Sequence variants of a minibinder against archaeal SepF

The target is the archaeal cell division protein SepF.

Target sequence: MALDFLKSEENDEPTPDNSEFVELDAEPSDAENRDVTIRAETLNELDDVDRAQKHLRNGDIVWVNIKQLRGRDMSNLKRAVKRLRKTVQSVDGDMAGVDEDWIIASPSYASIARSEG

Starting binder sequence: SSIMELIFLVLKAFARAVRSGKVPDPEEMQRLVTAFLRALVRERDPEERERRARELVRLLESGEFERAREFIREYVREMQ

Structure prediction before any mutation:
Amino acid sequence: MALDFLKSEENDEPTPDNSEFVELDAEPSDAENRDVTIRAETLNELDDVDRAQKHLRNGDIVWVNIKQLRGRDMSNLKRAVKRLRKTVQSVDGDMAGVDEDWIIASPSYASIARSEG
Amino acid sequence: SSIMELIFLVLKAFARAVRSGKVPDPEEMQRLVTAFLRALVRERDPEERERRARELVRLLESGEFERAREFIREYVREMQ
Repeated sequence: MALDFLKSEENDEPTPDNSEFVELDAEPSDAENRDVTIRAETLNELDDVDRAQKHLRNGDIVWVNIKQLRGRDMSNLKRAVKRLRKTVQSVDGDMAGVDEDWIIASPSYASIARSEG
Repeated sequence: SSIMELIFLVLKAFARAVRSGKVPDPEEMQRLVTAFLRALVRERDPEERERRARELVRLLESGEFERAREFIREYVREMQ
């Protein structure tokens, strides 16, 4: 039966049971007891994104002013945003633009609302 | 509203205010809004959390920036 290969994919996920998603959804004491830190960063040059990446890896929410870098160097802005997106993805977080001049990024315990339209 | 929805609402109001060009010293206001959000996360009463966030949004949207600064400073002091 060749179909088992497609299903197995690999078992490098150390998931305990996969039996119930509802129980994994309910994590109220951890989320409510966690000290959430929110950091603000401004990008004037490409390397400034490193601080935003470190904040995300530490479990912090970061909001990033991109106006200065966008006005100076669109190519480096695109590189900074790509690096930030990779870090967001690696921590299973979320990232969204706020207006045209800001990006907010969050780690996995928080999601950003996108239902504005 | 979840805490993340409230954070996003505040940041949206702030970003729109800064884009309008009417915020005096927008870097200081950014630092104040960041401190507000840190205090807001520590607020354990969901009704008070929503009330505080929406009041700051209202002040920012109406252009009452000095009142917004005072509101933030008072709230941050209360939450220490």

All structures and effects on binding described here are computational predictions, not measurements.

1. With the starting design as the reference, what does M4S+T34I do? Result: The variant is predicted to bind worse and is set aside. In the reference, binder M4 on helix 1 lies against target I61 and A110, while binder T34 on helix 2 meets target I38 and hydrogen-bonds to target W63. The variant cannot be placed reliably, so its contacts are unknown. Serine gives up a long nonpolar side chain and isoleucine gives up a hydroxyl, and either loss could matter.

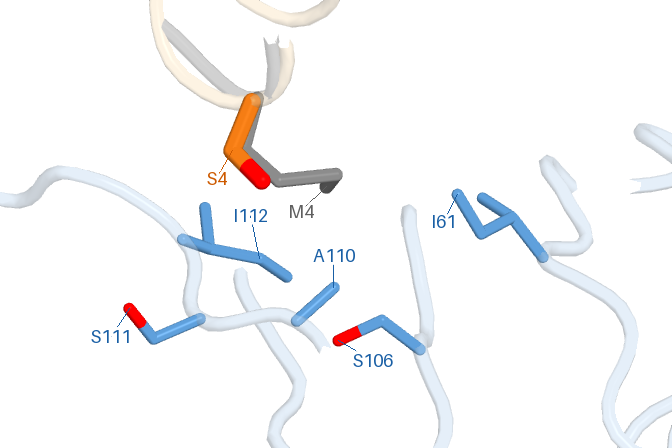
M4S, with the variant overlaid on the reference pose, showing the old side chain in gray, the new one in orange and target I61, S106, A110, S111 and I112 in blue. Throughout, dashed lines are the polar contacts of just the one model drawn; a bond that most other predictions lack is treated as absent in the text.

2. How does the binder fare with R19K+V41L? Result: The pair is predicted to be advantageous, and this variant becomes the reference. On helix 1, binder K19 keeps arginine's salt bridge to target D99 but not its packing. On helix 2, binder V41 touched target V36, whereas L41 reaches target T37, I38 and I61 in a shifted pose. The longer leucine may cover this largely nonpolar patch better, though neither edit is tested alone.

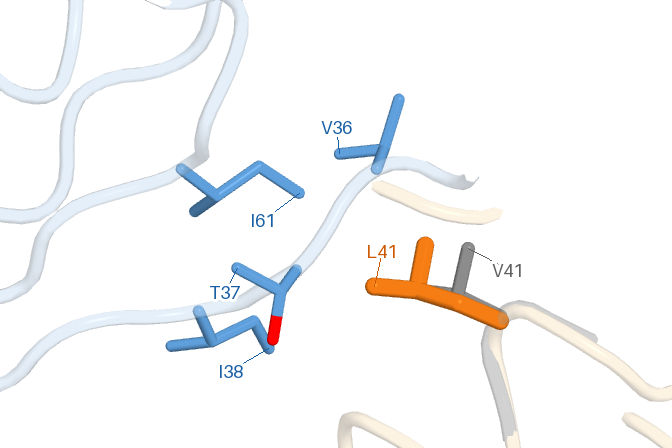
V41L beside target V36, T37, I38 and I61, with the old binder overlaid on the new pose.

3. What follows from L11N, in helix 1? Result: This variant is predicted to bind far worse, so leucine stays. Binder L11 rests against target W63 and I104, and with asparagine no dependable pose emerges. A polar amide is probably a poor match for these aromatic and aliphatic neighbours.

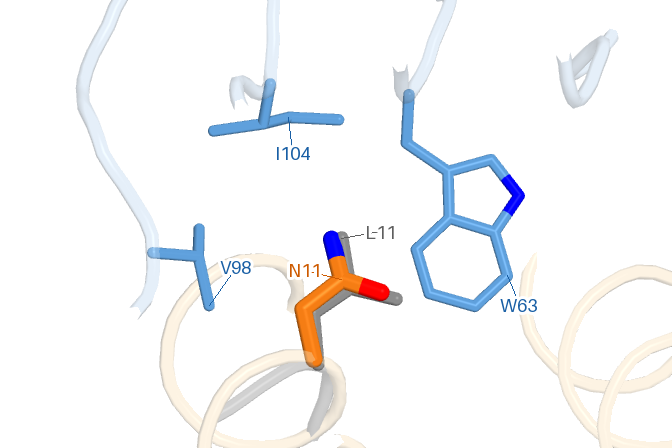
L11N near target W63, V98 and I104, with the variant overlaid on the reference pose.

4. What is the effect of K12R, also in helix 1? Result: Far better binding is predicted, and the edit joins the reference. Lysine and arginine at binder position 12 both only graze target V98. Elsewhere, binder K19 gains a salt bridge to target E100, which may strengthen the hold on this acidic loop. The contacts at position 12 itself do not explain so large a gain.

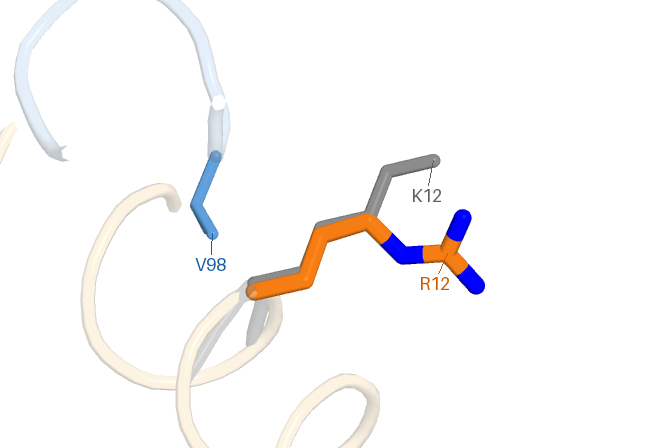
K12R next to target V98.

5. What happens with Q30E+R38N, both in helix 2? Result: The variant is predicted to bind better and takes over as the reference. Binder E30 stays against target W102 but loses glutamine's contact with target W63. Binder N38 keeps the hydrogen bond to the backbone of target I38 and now also nestles against that residue, giving up a hydrogen bond to target T37. Binder M4 and L41 both leave target I61. Since binder R38 sat close to target R39, relief of charge repulsion is a plausible reason, but the two edits cannot be separated.

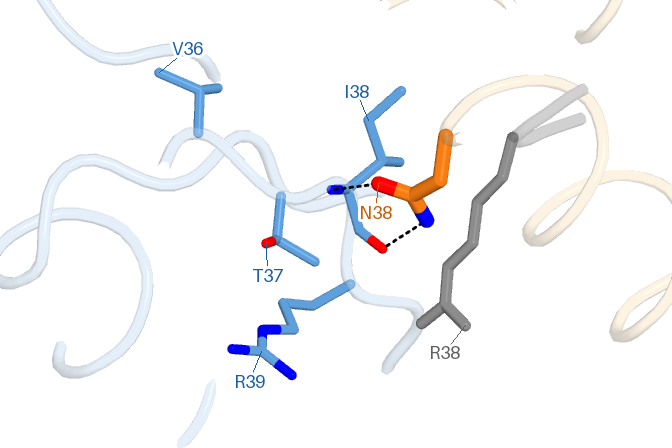
R38N alongside target V36, T37, I38 and R39.

6. How does L37F+R44E compare? Result: Together these edits are predicted to be damaging, and neither is kept. On helix 2, binder F37 retains leucine's contact with target I38 and adds target W63. In the following loop, binder R44 hydrogen-bonded to the backbone of target E116, while E44 finds no lasting partner. Binder L11 trades target I104 for V98 and W102, binder M4 regains target I61, and binder K19 stops packing against target E100. The lost hydrogen bond or the bulkier ring could be responsible.

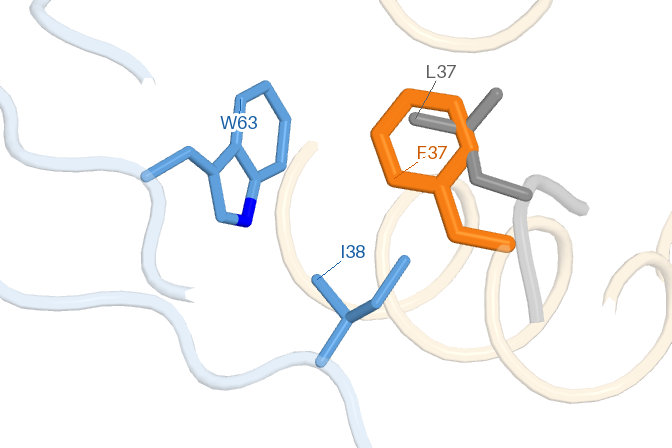
L37F with target I38 and W63.

7. What comes of S2A+L11I? Result: The pair is predicted to be tolerated, with no clear gain, so the reference stands. Binder position 2, in the opening loop, has no persistent contact either way. Binder I11 keeps target W63 and I104 and adds V98 and W102. Among other changes, binder R16 forms a salt bridge with target D99, and binder K19 loses its packing against target E100. Set beside L11N, this suggests that nonpolar character matters more at position 11 than exact shape.

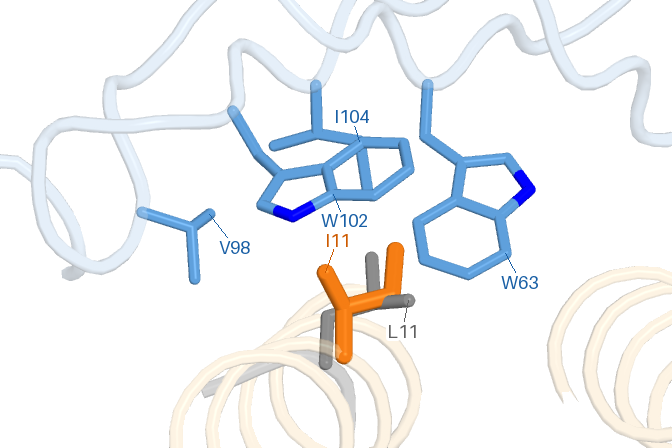
L11I among target W63, V98, W102 and I104.

8. Where does R16Q+L41V leave the design? Result: It is predicted to bind worse, and both edits are dropped. Binder position 16, on helix 1, only brushes target D99 before and after. Binder V41 holds target V36 and I38 but lacks leucine's contact with target E116. The pose moves, and packing is lost between binder M4 and target I112 and between binder K19 and target E100. As in variant 2, the design with leucine at 41 comes out ahead, suggesting that reach helps, although each comparison includes a second edit.

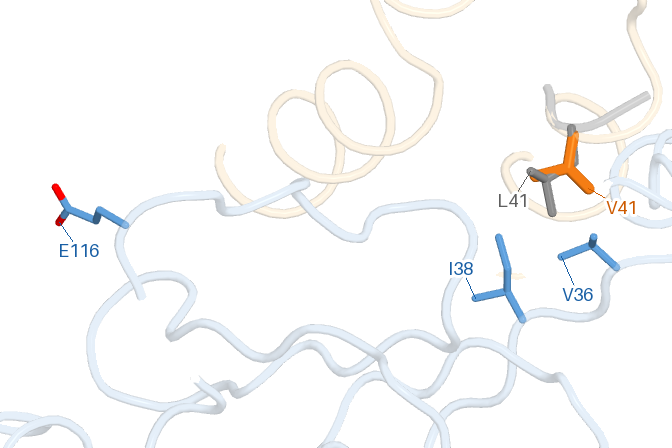
L41V near target V36, I38 and E116.

9. What does I3H do at the start of helix 1? Result: Predicted binding is essentially unchanged, and the reference keeps isoleucine. Either side chain lies against target E116. The binder shifts, bringing its E30 and V33 against target W63, without evident benefit. This contact seems not to require a strictly nonpolar residue.

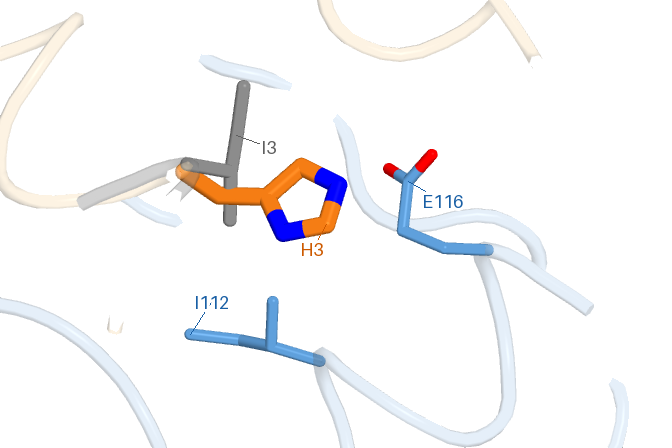
I3H beside target I112 and E116.

10. How does the design respond to P46V, in helix 3? Result: The edit is predicted to be neutral and is not carried forward. Neither proline nor valine makes a sustained contact with the target, which probably explains the indifference.

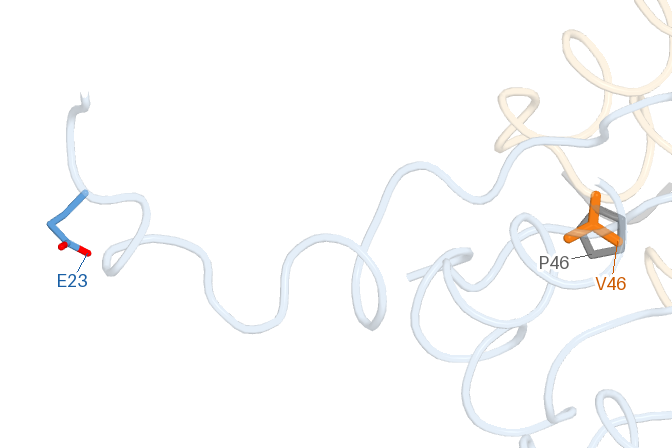
P46V shown with target E23.

11. What about E5G, in helix 1? Result: Glycine is predicted to be tolerated, leaving the reference as it is. Binder position 5 does not consistently engage the target in either form. Binder M4 picks up target I61 while binder K19 loses its packing against target E100, changes that may be minor or may offset each other.

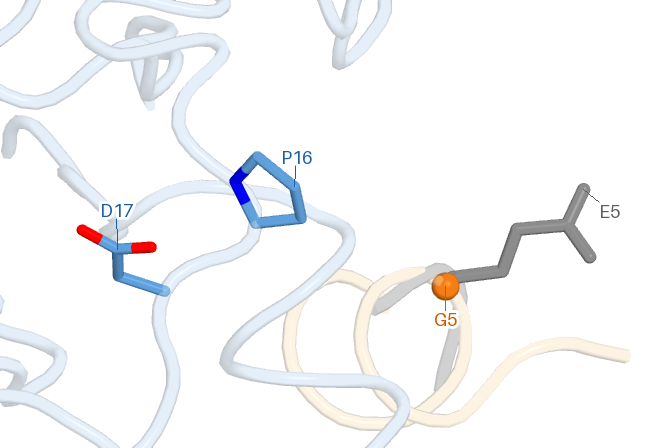
E5G shown with target P16 and D17.

12. What is the outcome of S2M+F8M? Result: Worse binding is predicted, so the variant is passed over. Binder M2 makes glancing contact with target A113, where serine had no regular partner. On helix 1, binder M8 meets target V98 as phenylalanine did. The pose changes, however: binder M4, I7 and L11 lose target I112, I38 and I104, respectively, while binder A15 gains target W102 and binder E30 gains target W63. The phenyl ring may help seat helix 1, but a role for S2M cannot be excluded.

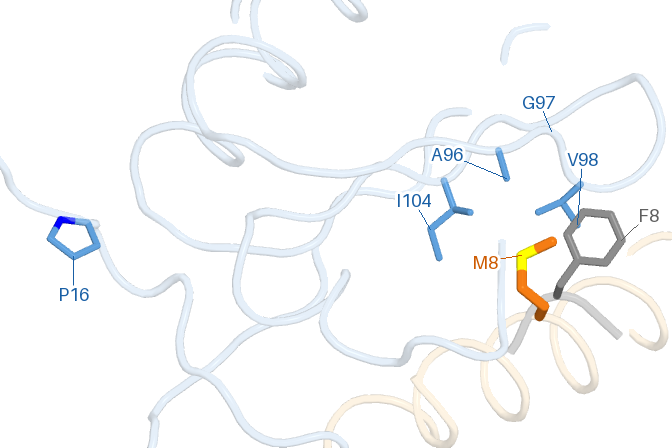
F8M with target P16, A96, G97, V98 and I104.

13. And what does F8W do on its own? Result: The edit is predicted to be damaging, and phenylalanine remains. Binder W8 exchanges packing against target V98 for a hydrogen bond to the backbone of target G97. The binder also repositions, with its A15 reaching target W102. Aromatic character alone appears insufficient here, and the larger indole may fit less well than a phenyl ring.

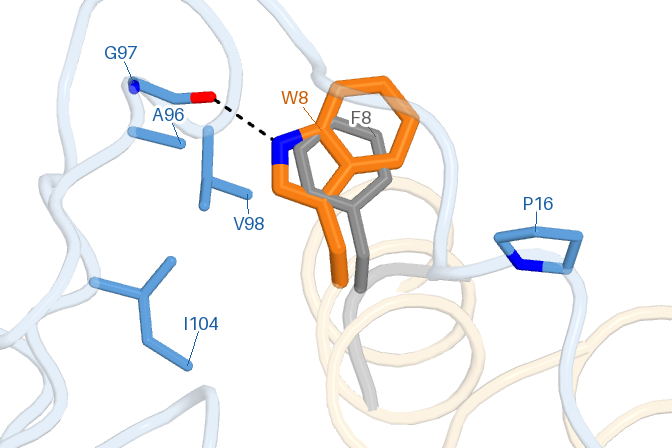
F8W with target P16, A96, G97, V98 and I104.

14. How does M4F, in helix 1, turn out? Result: The variant is predicted to bind worse and is not adopted. Binder M4 lies against target S106 and I112, whereas F4 keeps S106 and swaps I112 for target I104. Binder E30 and V33 also gain contact with target W63. Taken with the less clear-cut variant 1, this suggests a site suited to a long, flexible, nonpolar side chain.

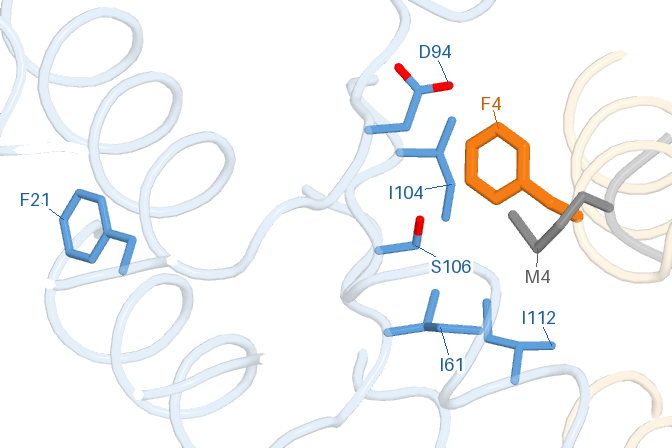
M4F amid target F21, I61, D94, I104, S106 and I112.

15. What changes with F14Y, in helix 1? Result: The variant is predicted to bind about as well as the reference, which is retained. Binder Y14 sits against target W63 and W102 just as phenylalanine does, although binder A15 loses touch with target D99. The shared ring probably does the work, with the hydroxyl adding little.

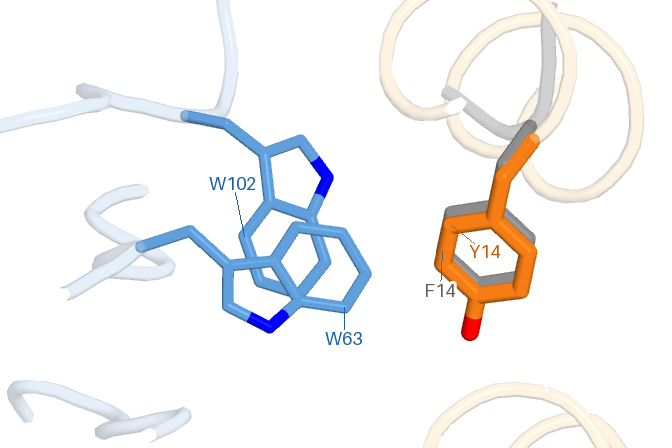
F14Y next to target W63 and W102.

16. What does E30Y, in helix 2, mean for the design? Result: Tyrosine is predicted to be damaging, so glutamate stays. Binder E30 touches target W102. Y30 keeps that contact, adds target A40 and W63, and hydrogen-bonds to the backbone of target E41. These added contacts do not account for the poorer outcome.

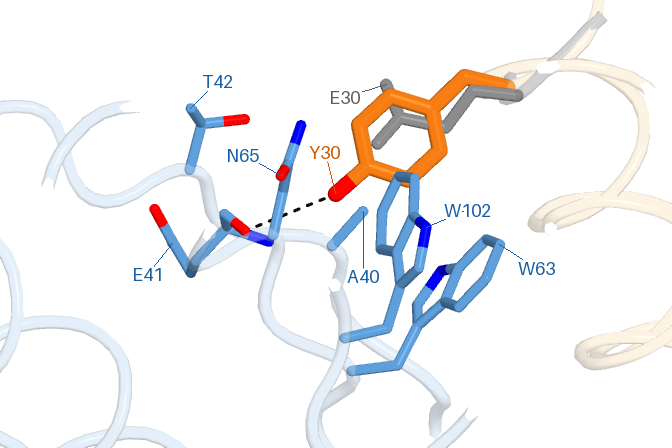
E30Y among target A40, E41, T42, W63, N65 and W102.

The best design overall is variant 5, which carries K12R+R19K+Q30E+R38N+V41L and is predicted to bind far better than the start, with a confidently modelled interface.

Final binder sequence: SSIMELIFLVLRAFARAVKSGKVPDPEEMERLVTAFLNALLRERDPEERERRARELVRLLESGEFERAREFIREYVREMQ

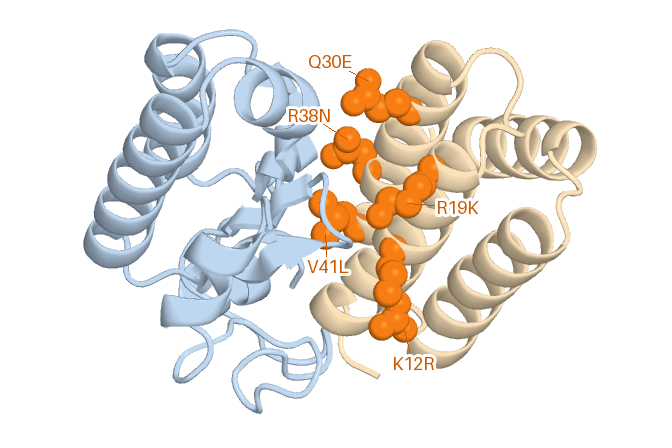
The whole final complex, with the target in pale blue, the binder in pale orange and the side chains that differ from the start as orange spheres.

Against SepF, the predictions favor a binder whose first two helices lay nonpolar side chains over the target's strands. On helix 1, that means flexible methionine at position 4 against target S106 and I112, isoleucine at 7 against target I38, and phenylalanine at 8 against target V98. Position 11 suits leucine or isoleucine against target W63 and I104, and position 14 suits phenylalanine or tyrosine against target W63 and W102. Near the target's acidic loop, the predictions favor arginine over lysine at binder position 12, with binder K19 bridging to target D99 and E100.

On helix 2, the favored arrangement has binder T34 hydrogen-bonding to target W63, binder E30 against target W102, and binder L37 and L41 covering target I38. Neutral binder N38 bonds to the backbone of target I38, and binder R44, just past the helix, bonds to the backbone of target E116. Most of these preferences come from paired edits and are less certain individually.

The predictions argue against asparagine at binder position 11 and against phenylalanine at 4, tryptophan at 8 or tyrosine at 30. More tentatively, they disfavor shortening position 4 or 41 and placing a positive charge beside target R39. Throughout, they appear to reward side chains of fitting size and polarity over those that simply touch more of the target.